# Designing a nanobody against phosphopantetheine adenylyltransferase

The target is phosphopantetheine adenylyltransferase from Sphaerochaeta, an enzyme of coenzyme A biosynthesis. The site considered here is a mostly helical surface formed by two stretches far apart in the sequence.

Target sequence: MKPSYNVAMLPGSFDPPTNGHIDIIERSAILYNKLFVVVADNVQKNCIFTAEERKHMLEQILSGHKNIEVVSYRGLVVEFARENGIGVMIRGVRALVDFGYEFELAMTNKQLNESLEVLFMPTSPKYFQLRSSAIKEMAAYGADISPMVPPLVVQMMGNRVKLLTQ

Starting nanobody: QVQLQESGGGLVQAGGSLRLSCAASGSTFSINNVTWYRQAPGKQREWVATMNNKGVASYASSVEGRFTLSRDNAKNTVYLQMNSLKPEDTAVYYCNLFRKNKNYWGQGTQVTVSS

Predicted complex (target, then binder):
Amino acid sequence: MKPSYNVAMLPGSFDPPTNGHIDIIERSAILYNKLFVVVADNVQKNCIFTAEERKHMLEQILSGHKNIEVVSYRGLVVEFARENGIGVMIRGVRALVDFGYEFELAMTNKQLNESLEVLFMPTSPKYFQLRSSAIKEMAAYGADISPMVPPLVVQMMGNRVKLLTQ
Amino acid sequence: QVQLQESGGGLVQAGGSLRLSCAASGSTFSINNVTWYRQAPGKQREWVATMNNKGVASYASSVEGRFTLSRDNAKNTVYLQMNSLKPEDTAVYYCNLFRKNKNYWGQGTQVTVSS
Repeated sequence: MKPSYNVAMLPGSFDPPTNGHIDIIERSAILYNKLFVVVADNVQKNCIFTAEERKHMLEQILSGHKNIEVVSYRGLVVEFARENGIGVMIRGVRALVDFGYEFELAMTNKQLNESLEVLFMPTSPKYFQLRSSAIKEMAAYGADISPMVPPLVVQMMGNRVKLLTQ
Repeated sequence: QVQLQESGGGLVQAGGSLRLSCAASGSTFSINNVTWYRQAPGKQREWVATMNNKGVASYASSVEGRFTLSRDNAKNTVYLQMNSLKPEDTAVYYCNLFRKNKNYWGQGTQVTVSS
């Protein structure tokens, strides 16, 4: 399928979704006619939520945006882009320490799909420190995560973490 | 304070249907997500379906197409219509409400699907 540069994808683990993720997603949705939010279904990652649960959270949180489609995908994101005519992949940048990995992944994706443009978008400064791993740790110790994540995530994290920390 | 009561569980043959109800007091479903979970013996509690405050429903893949959420705001009640039931659907079903940073649970209703 010939790619469209008015259609973007934003892949990620989203385990859980954070206010930083939502910021990037909503800002991206303004710039493109359609945005795919792609939940990575990677069984080798140690995720606290299943890919289906993560997709569900994002669908509910983003339900007010008619040009956003949330999907889960197992496989190479460049193949998802080819199959759906996607010309742009957006990667949120929240931690520069991981930028080397993101850059290498982008170069690999470009080699596999030369018509796919990879763009990096920094998170708003107020969310720069938000990381899913830190949020999971804070929740495990009973800290209030409500300033850092959407309300549905507080709900589902509370149900999940109580079962894990007994 | 918010109180939740599930009802409508029971014993049914495979292929049959049940309609679960979740009634709430002290809150409305229109401003909080209402979520159904289920827990089979020896397994972790798993997500089944959610309806958000705008009435948008989403479902676990294992029940999509068979289960349907609906809401009656006048009665402050959410319904889970369960069709084409399978033995794998046997579990205690719980409704869950999140309000003011606190999760509320009902006591659960048993659903048993015989082959």

All structures and effects on binding come from a prediction model, so they are informed guesses and not measurements.

Residues are numbered sequentially along each chain, without an antibody numbering scheme. Every replacement is in the nanobody, and each variant is compared with the working design, the best one so far. The starting nanobody has no reliably modelled position on the target.

## Ser58His

Ser58 lies in CDR2, the second of the nanobody's three variable loops, and has no known partner yet. Histidine here gives a predicted loss. The variant also lacks a dependable pose, so contacts cannot explain the difference.

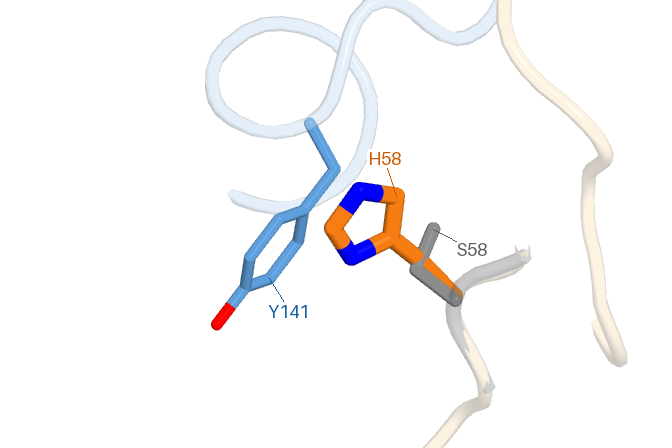
Ser58His near the target's Tyr141, with the earlier binder laid onto the new pose, the old side chain in gray, the new one in orange and target residues in blue. The close-ups each come from a single predicted structure, whose polar contacts are dashed; the discussion ignores those that don't recur across predictions.

## Asn33His

Asn33, in CDR1, likewise has no contacts that can be assigned. Exchanging its amide for a histidine ring is predicted to be harmful. The nanobody's placement stays uncertain, and the cause is unclear.

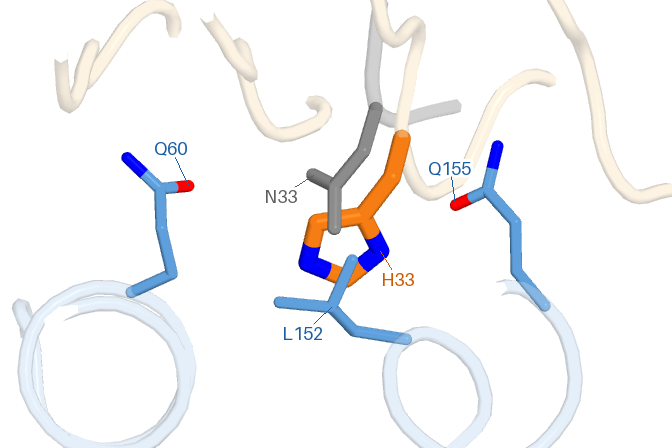
Asn33His with the target's Gln60, Leu152 and Gln155.

## Ser58Thr

This replacement adds a methyl group to the same CDR2 serine, still without a defined partner. The result is a large predicted gain, and the variant becomes the working design.

A credible pose appears, in which Thr58 hydrogen-bonds to the target's His56 and Gln60 and rests against Glu59 and Gln60. Threonine keeps the hydroxyl of serine, and its branch probably helps orient that group while adding a little packing surface.

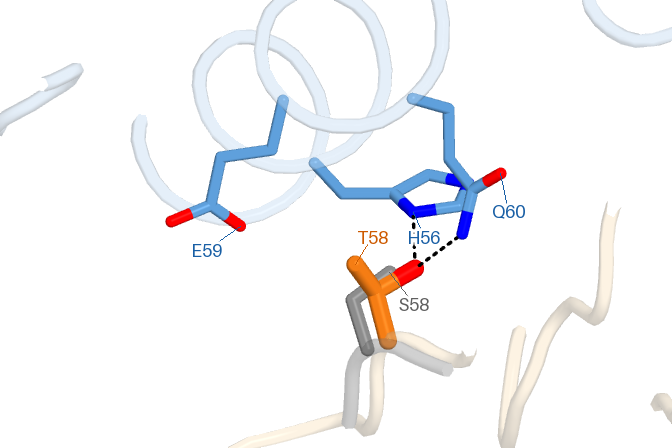
Ser58Thr with the target's His56, Glu59 and Gln60.

## Ala57Lys

Ala57 in CDR2 only grazes the target's Gln60. Lysine is predicted to be helpful and is carried forward. It makes the same marginal contact, so the contacts do not account for the gain.

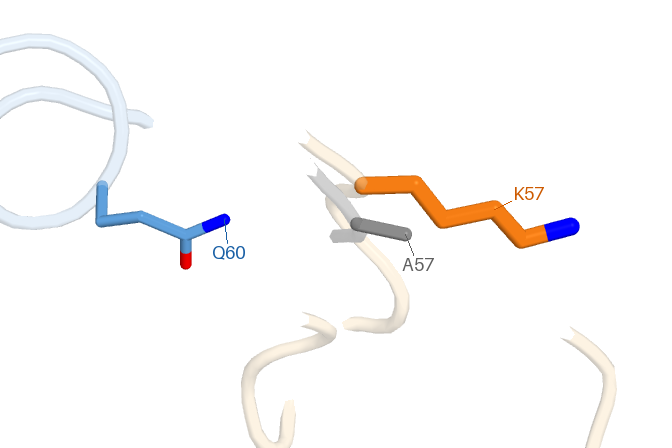
Ala57Lys beside the target's Gln60.

## Asn52Ser, Val56Ala and Thr58Ser

Three CDR2 side chains shrink together. Asn52 hydrogen-bonds to and lies against the target's Gln60. Val56 leans on Ser63 and bonds to Gln60 through its own backbone, while Thr58 engages His56, Glu59 and Gln60.

A large predicted loss follows, and the pose becomes unreliable. Undoing the threonine is a plausible cause, given its earlier effect, but the other replacements may share the blame.

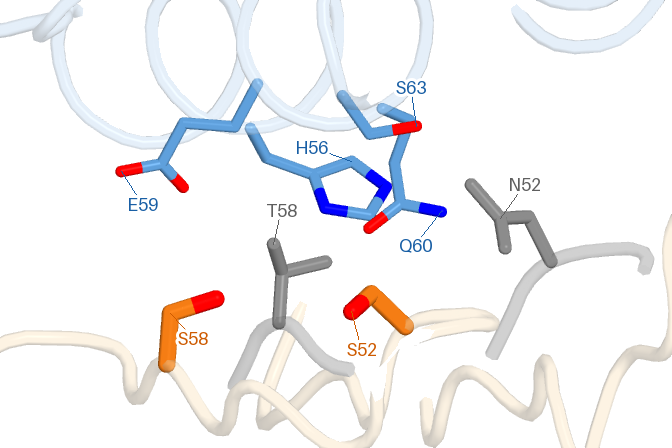
Thr58Ser and Asn52Ser with the target's His56, Glu59, Gln60 and Ser63.

## Phe98Tyr

Phe98 in CDR3 sits against the target's Pro151, Val154 and Gln155. Adding a hydroxyl to its ring is predicted to be very harmful.

Tyrosine touches the same residues, but contacts shift elsewhere. The nanobody's Trp47 reaches the target's Met156 and its Asn52 adds hydrogen bonds to Gln60, while its Asn103 loses a bond to the backbone of Gln155. The longer, more polar side chain may fit this largely nonpolar patch poorly. Gaining contacts does not by itself improve a design.

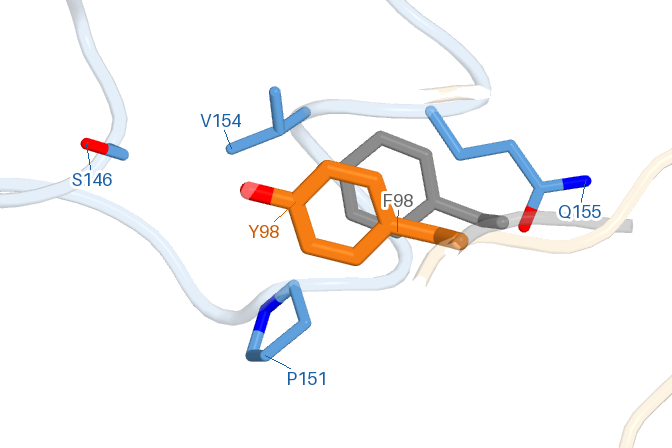
Phe98Tyr with the target's Ser146, Pro151, Val154 and Gln155.

## Val34Met

Val34 in CDR1 makes no lasting contact with the target. Methionine is predicted to be harmless but brings no clear benefit, so valine stays. The new side chain also stays out of the interface, which fits the neutral result.

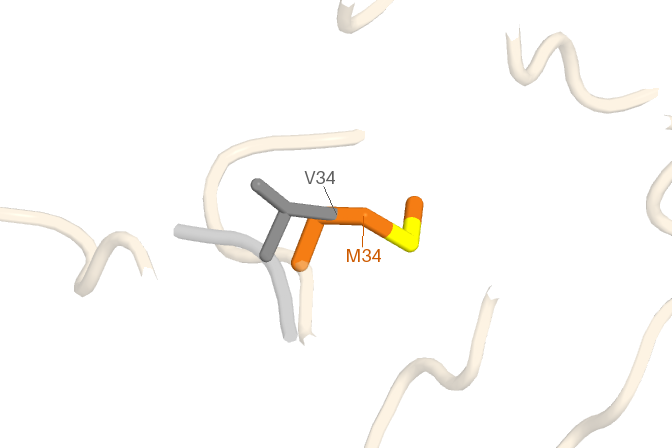
Val34Met, with no target residue close enough to be drawn.

## Phe29Val, Ile31Glu and Phe98Leu

Phe29 and Ile31 in CDR1 have no persistent target partners, whereas Phe98 in CDR3 covers the target's Pro151, Val154 and Gln155. Together the replacements yield a predicted gain, and all three enter the working design.

Val29 and Glu31 remain off the interface, and Leu98 keeps the partners of phenylalanine. The nanobody's Asn33 now packs against the target's Leu152 and bonds to Gln155 through its own backbone, and Trp47 meets Met156. A smaller nonpolar residue at 98 may let the surfaces settle together, though no single replacement can be credited.

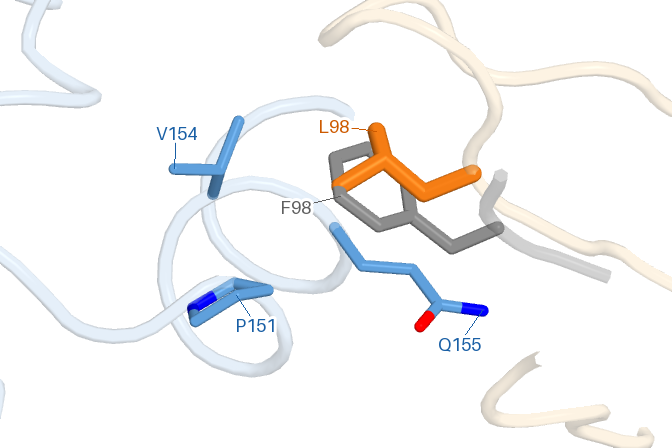
Phe98Leu with the target's Pro151, Val154 and Gln155.

## Asn96Leu

Asn96, at the base of CDR3, lies against the target's Gln155 and hydrogen-bonds to it through both side chain and backbone. Leucine produces a large predicted loss, leaving no trustworthy pose. It resembles asparagine in shape but has no polar side-chain atoms, which suggests that the amide's hydrogen bonding matters.

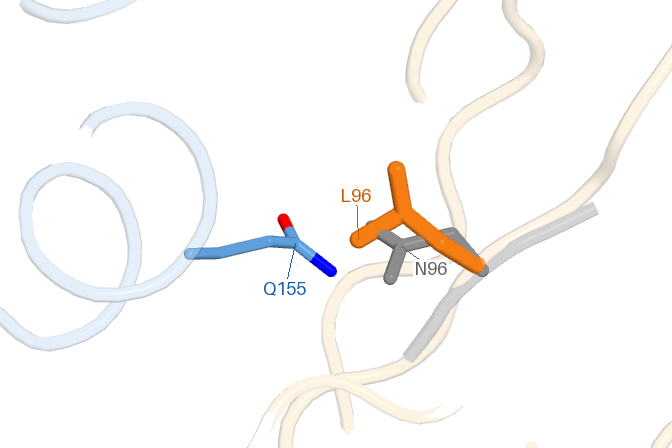
Asn96Leu with the target's Gln155.

## Asn96Tyr

The same asparagine, with its bonds to the target's Gln155, now becomes tyrosine. This too is predicted to be very harmful, and the model cannot place the nanobody with confidence. Tyrosine can hydrogen-bond, but its hydroxyl sits at the far end of a bulky ring. The position probably needs a polar group at short reach.

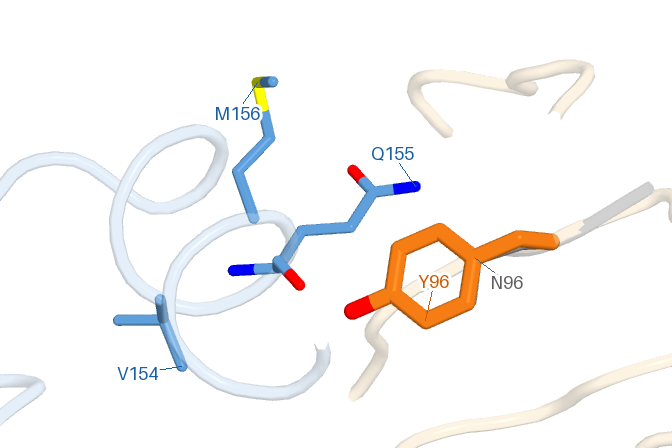
Asn96Tyr laid onto the earlier design's pose, with the target's Val154, Gln155 and Met156.

## Thr58Ser, Leu98Lys and Asn101Asp

Thr58 in CDR2 bonds to the target's His56 and Gln60. In CDR3, Leu98 packs against Pro151, Val154 and Gln155, and Asn101 touches and hydrogen-bonds to Ser146. The combination brings a large predicted loss.

No dependable pose remains. Serine gives up the methyl group, lysine brings charge to a largely nonpolar patch, and aspartate cannot donate a side-chain hydrogen bond as asparagine does. Any of these could contribute.

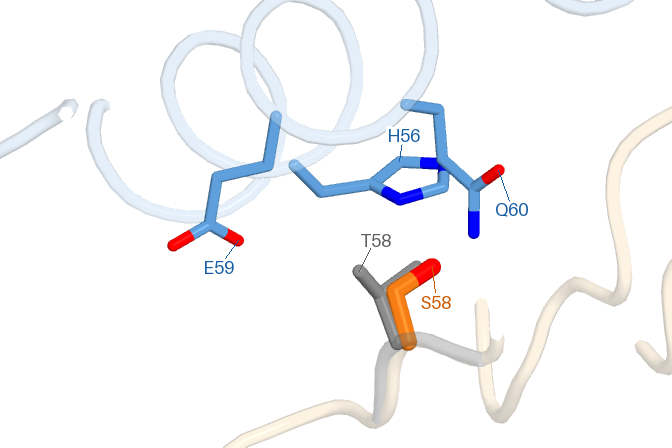
Thr58Ser laid onto the earlier design's pose, with the target's His56, Glu59 and Gln60.

## Val56Ser, Tyr59Asn and Asn103Leu

In CDR2, Val56 contacts the target's Gln60 and Ser63, and Tyr59 just brushes Glu52. In CDR3, Asn103 rests on Gln155 and hydrogen-bonds to that residue's backbone. Replacing all three is predicted to do substantial harm.

The nanobody adopts a different pose, with Ser56 and Asn59 making no stable contact and Leu103 lying on the target's Pro151 and Leu152. Losing the amide at 103 may release an anchor, although the CDR2 changes could also drive the move.

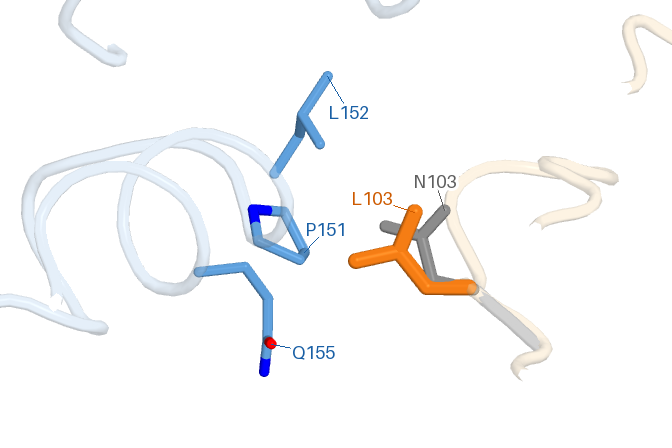
Asn103Leu with the target's Pro151, Leu152 and Gln155, the earlier binder laid onto the new pose.

## Asn103Val

Here Asn103, with its bond to the backbone of the target's Gln155, is replaced alone. The predicted loss is large.

The pose changes again, and Val103 packs against the target's Pro151, Leu152 and Gln155. Removing this asparagine is thus enough to move the modelled nanobody. A hydrogen bond has directional requirements that nonpolar packing lacks, so it may help fix the alignment.

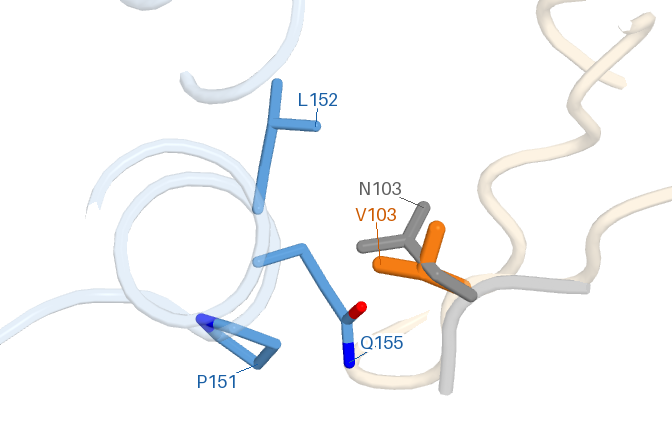
Asn103Val with the target's Pro151, Leu152 and Gln155, the earlier binder laid onto the new pose.

## Thr28Ile, Val56Tyr and Thr58Ser

Thr28 in CDR1 has no regular target contact. In CDR2, Val56 touches the target's Ser63 and makes a backbone bond to Gln60, while Thr58 bonds to His56 and Gln60 and packs against the latter. This variant shows a predicted loss.

Ile28 stays off the interface. Tyr56 keeps the backbone bond and spreads over the target's Glu59, Gln60 and Ser63. Ser58 retains the hydrogen bonds but no longer packs against Gln60. That fits a role for the threonine methyl, without proving that its removal causes the loss.

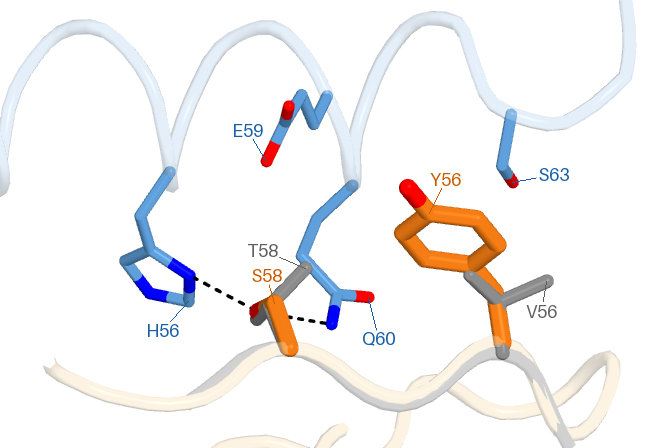
Val56Tyr and Thr58Ser with the target's His56, Glu59, Gln60 and Ser63.

## Thr50Ser, Val56Leu and Thr58Phe

Thr50 in CDR2 packs against the target's His56 and Gln60, bonding to the first through its side chain and the second through its backbone. Val56 contacts Gln60 and Ser63, and Thr58 bonds to His56 and Gln60.

Changing them together is predicted to be very harmful, and no reliable pose is found. Phenylalanine removes a hydroxyl and may crowd the target helix, but its effect cannot be separated from the others.

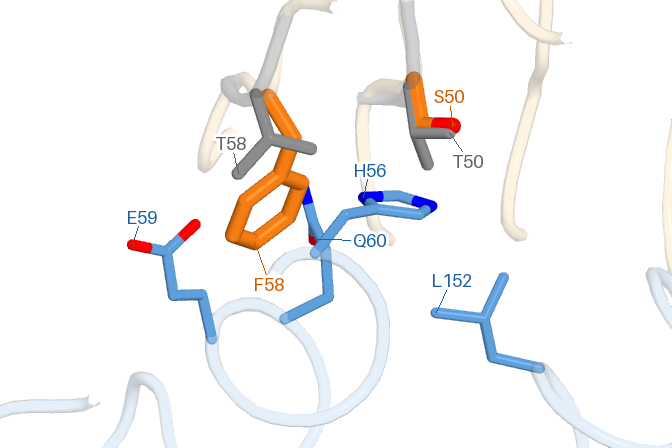
Thr58Phe and Thr50Ser laid onto the earlier design's pose, with the target's His56, Glu59, Gln60 and Leu152.

## Thr50Ser, Val56Leu and Leu97Met

Thr50 and Val56, which together contact the target's His56, Gln60 and Ser63, receive the same replacements again. Leu97 in CDR3, in only faint contact with Gln155, becomes methionine. The outcome is a large predicted loss.

The placement is uncertain even with Thr58 intact. Suspicion falls on the pair shared with the previous variant, perhaps through poorer packing, though neither is tested alone.

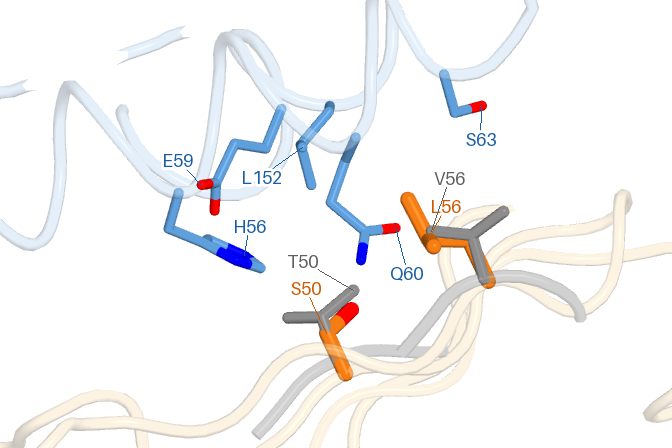
Val56Leu and Thr50Ser with the target's His56, Glu59, Gln60, Ser63 and Leu152.

## Thr50Gln

Thr50 alone is replaced at its contact with the target's His56 and Gln60. Glutamine is predicted to be strongly harmful and leaves the pose undefined. Although polar, it is longer and more flexible than threonine. Taken with the serine variants, this suggests a space suited to a short, branched side chain with a hydroxyl.

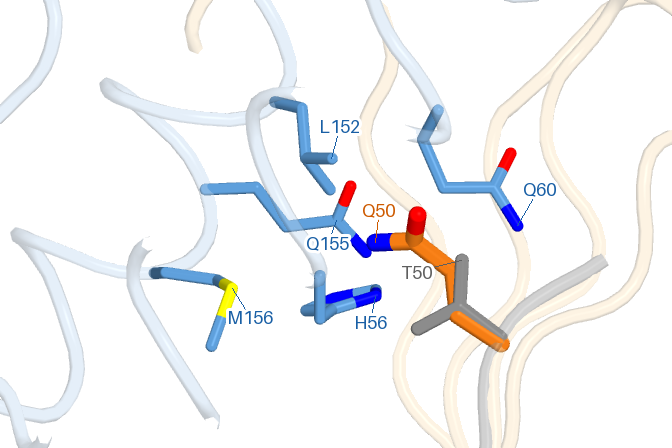
Thr50Gln laid onto the earlier design's pose, with the target's His56, Gln60, Leu152, Gln155 and Met156.

## Asn103Lys

Asn103, the CDR3 residue bonded to the backbone of the target's Gln155, becomes lysine. A large predicted loss results, with no convincing pose. Lysine can donate hydrogen bonds, but its charged tip probably reaches too far. Like leucine and valine, it lacks the short amide that seems to suit this position.

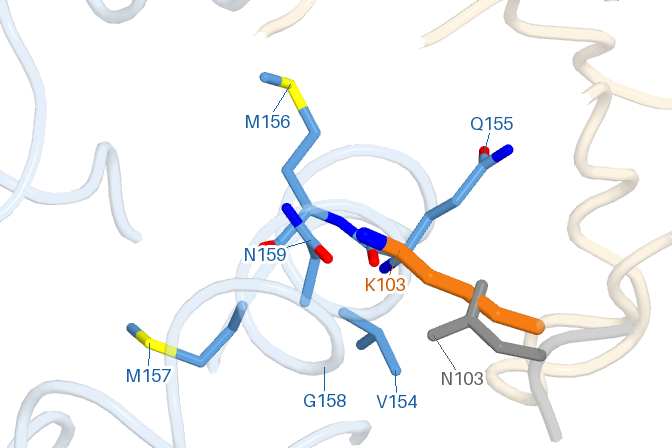
Asn103Lys laid onto the earlier design's pose, with the target's Val154, Gln155, Met156, Met157, Gly158 and Asn159.

## The final design

The best design carries Phe29Val, Ile31Glu, Ala57Lys, Ser58Thr and Phe98Leu. It shows a large predicted gain over the start, with moderate confidence in the modelled interface.

Final sequence: QVQLQESGGGLVQAGGSLRLSCAASGSTVSENNVTWYRQAPGKQREWVATMNNKGVKTYASSVEGRFTLSRDNAKNTVYLQMNSLKPEDTAVYYCNLLRKNKNYWGQGTQVTVSS

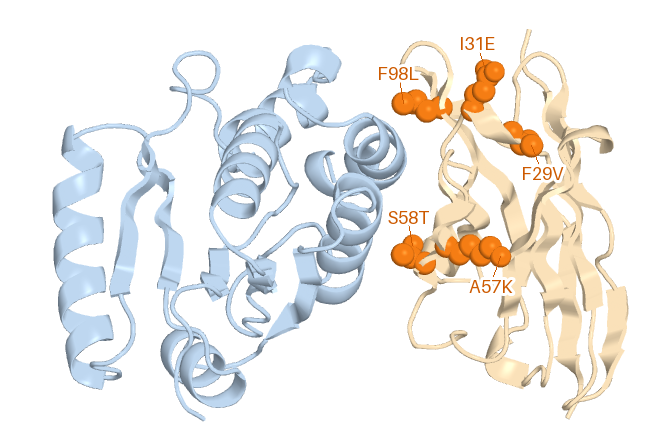
The final complex, with the target in pale blue, the nanobody in pale orange and side chains that differ from the start as orange spheres.

## What this target wants from a binder

The predictions favor short polar side chains on two target patches. At the target's His56 and Gln60, they favor threonines at nanobody positions 50 and 58, each combining hydrogen bonding with close packing. The nanobody's Asn52 and Val56 extend this contact to Ser63, although neither is varied alone.

At the target's Gln155, the predictions favor asparagines at nanobody positions 96 and 103, supported by hydrogen bonds from Asn33 and Thr35. Next door, the target's Pro151 and Val154 appear to suit a nonpolar residue such as leucine at 98, and the nanobody's Asn101 reaches Ser146.

The framework contributes too, though its contacts are untested. Trp47 lies against the target's Glu52, His56 and Met156, Ser61 bonds to Glu52, Tyr37 and Trp105 meet Asn159, and Gln44 touches Leu163. Lysine is favored over alanine at nanobody position 57, for reasons the contacts leave open.

The predictions argue against trimming or enlarging the two threonines, exchanging the asparagines at 96 and 103 for nonpolar or long side chains, and placing a polar tip at 98. At these positions, a polar group seems useful only when it has the right reach and a partner to meet.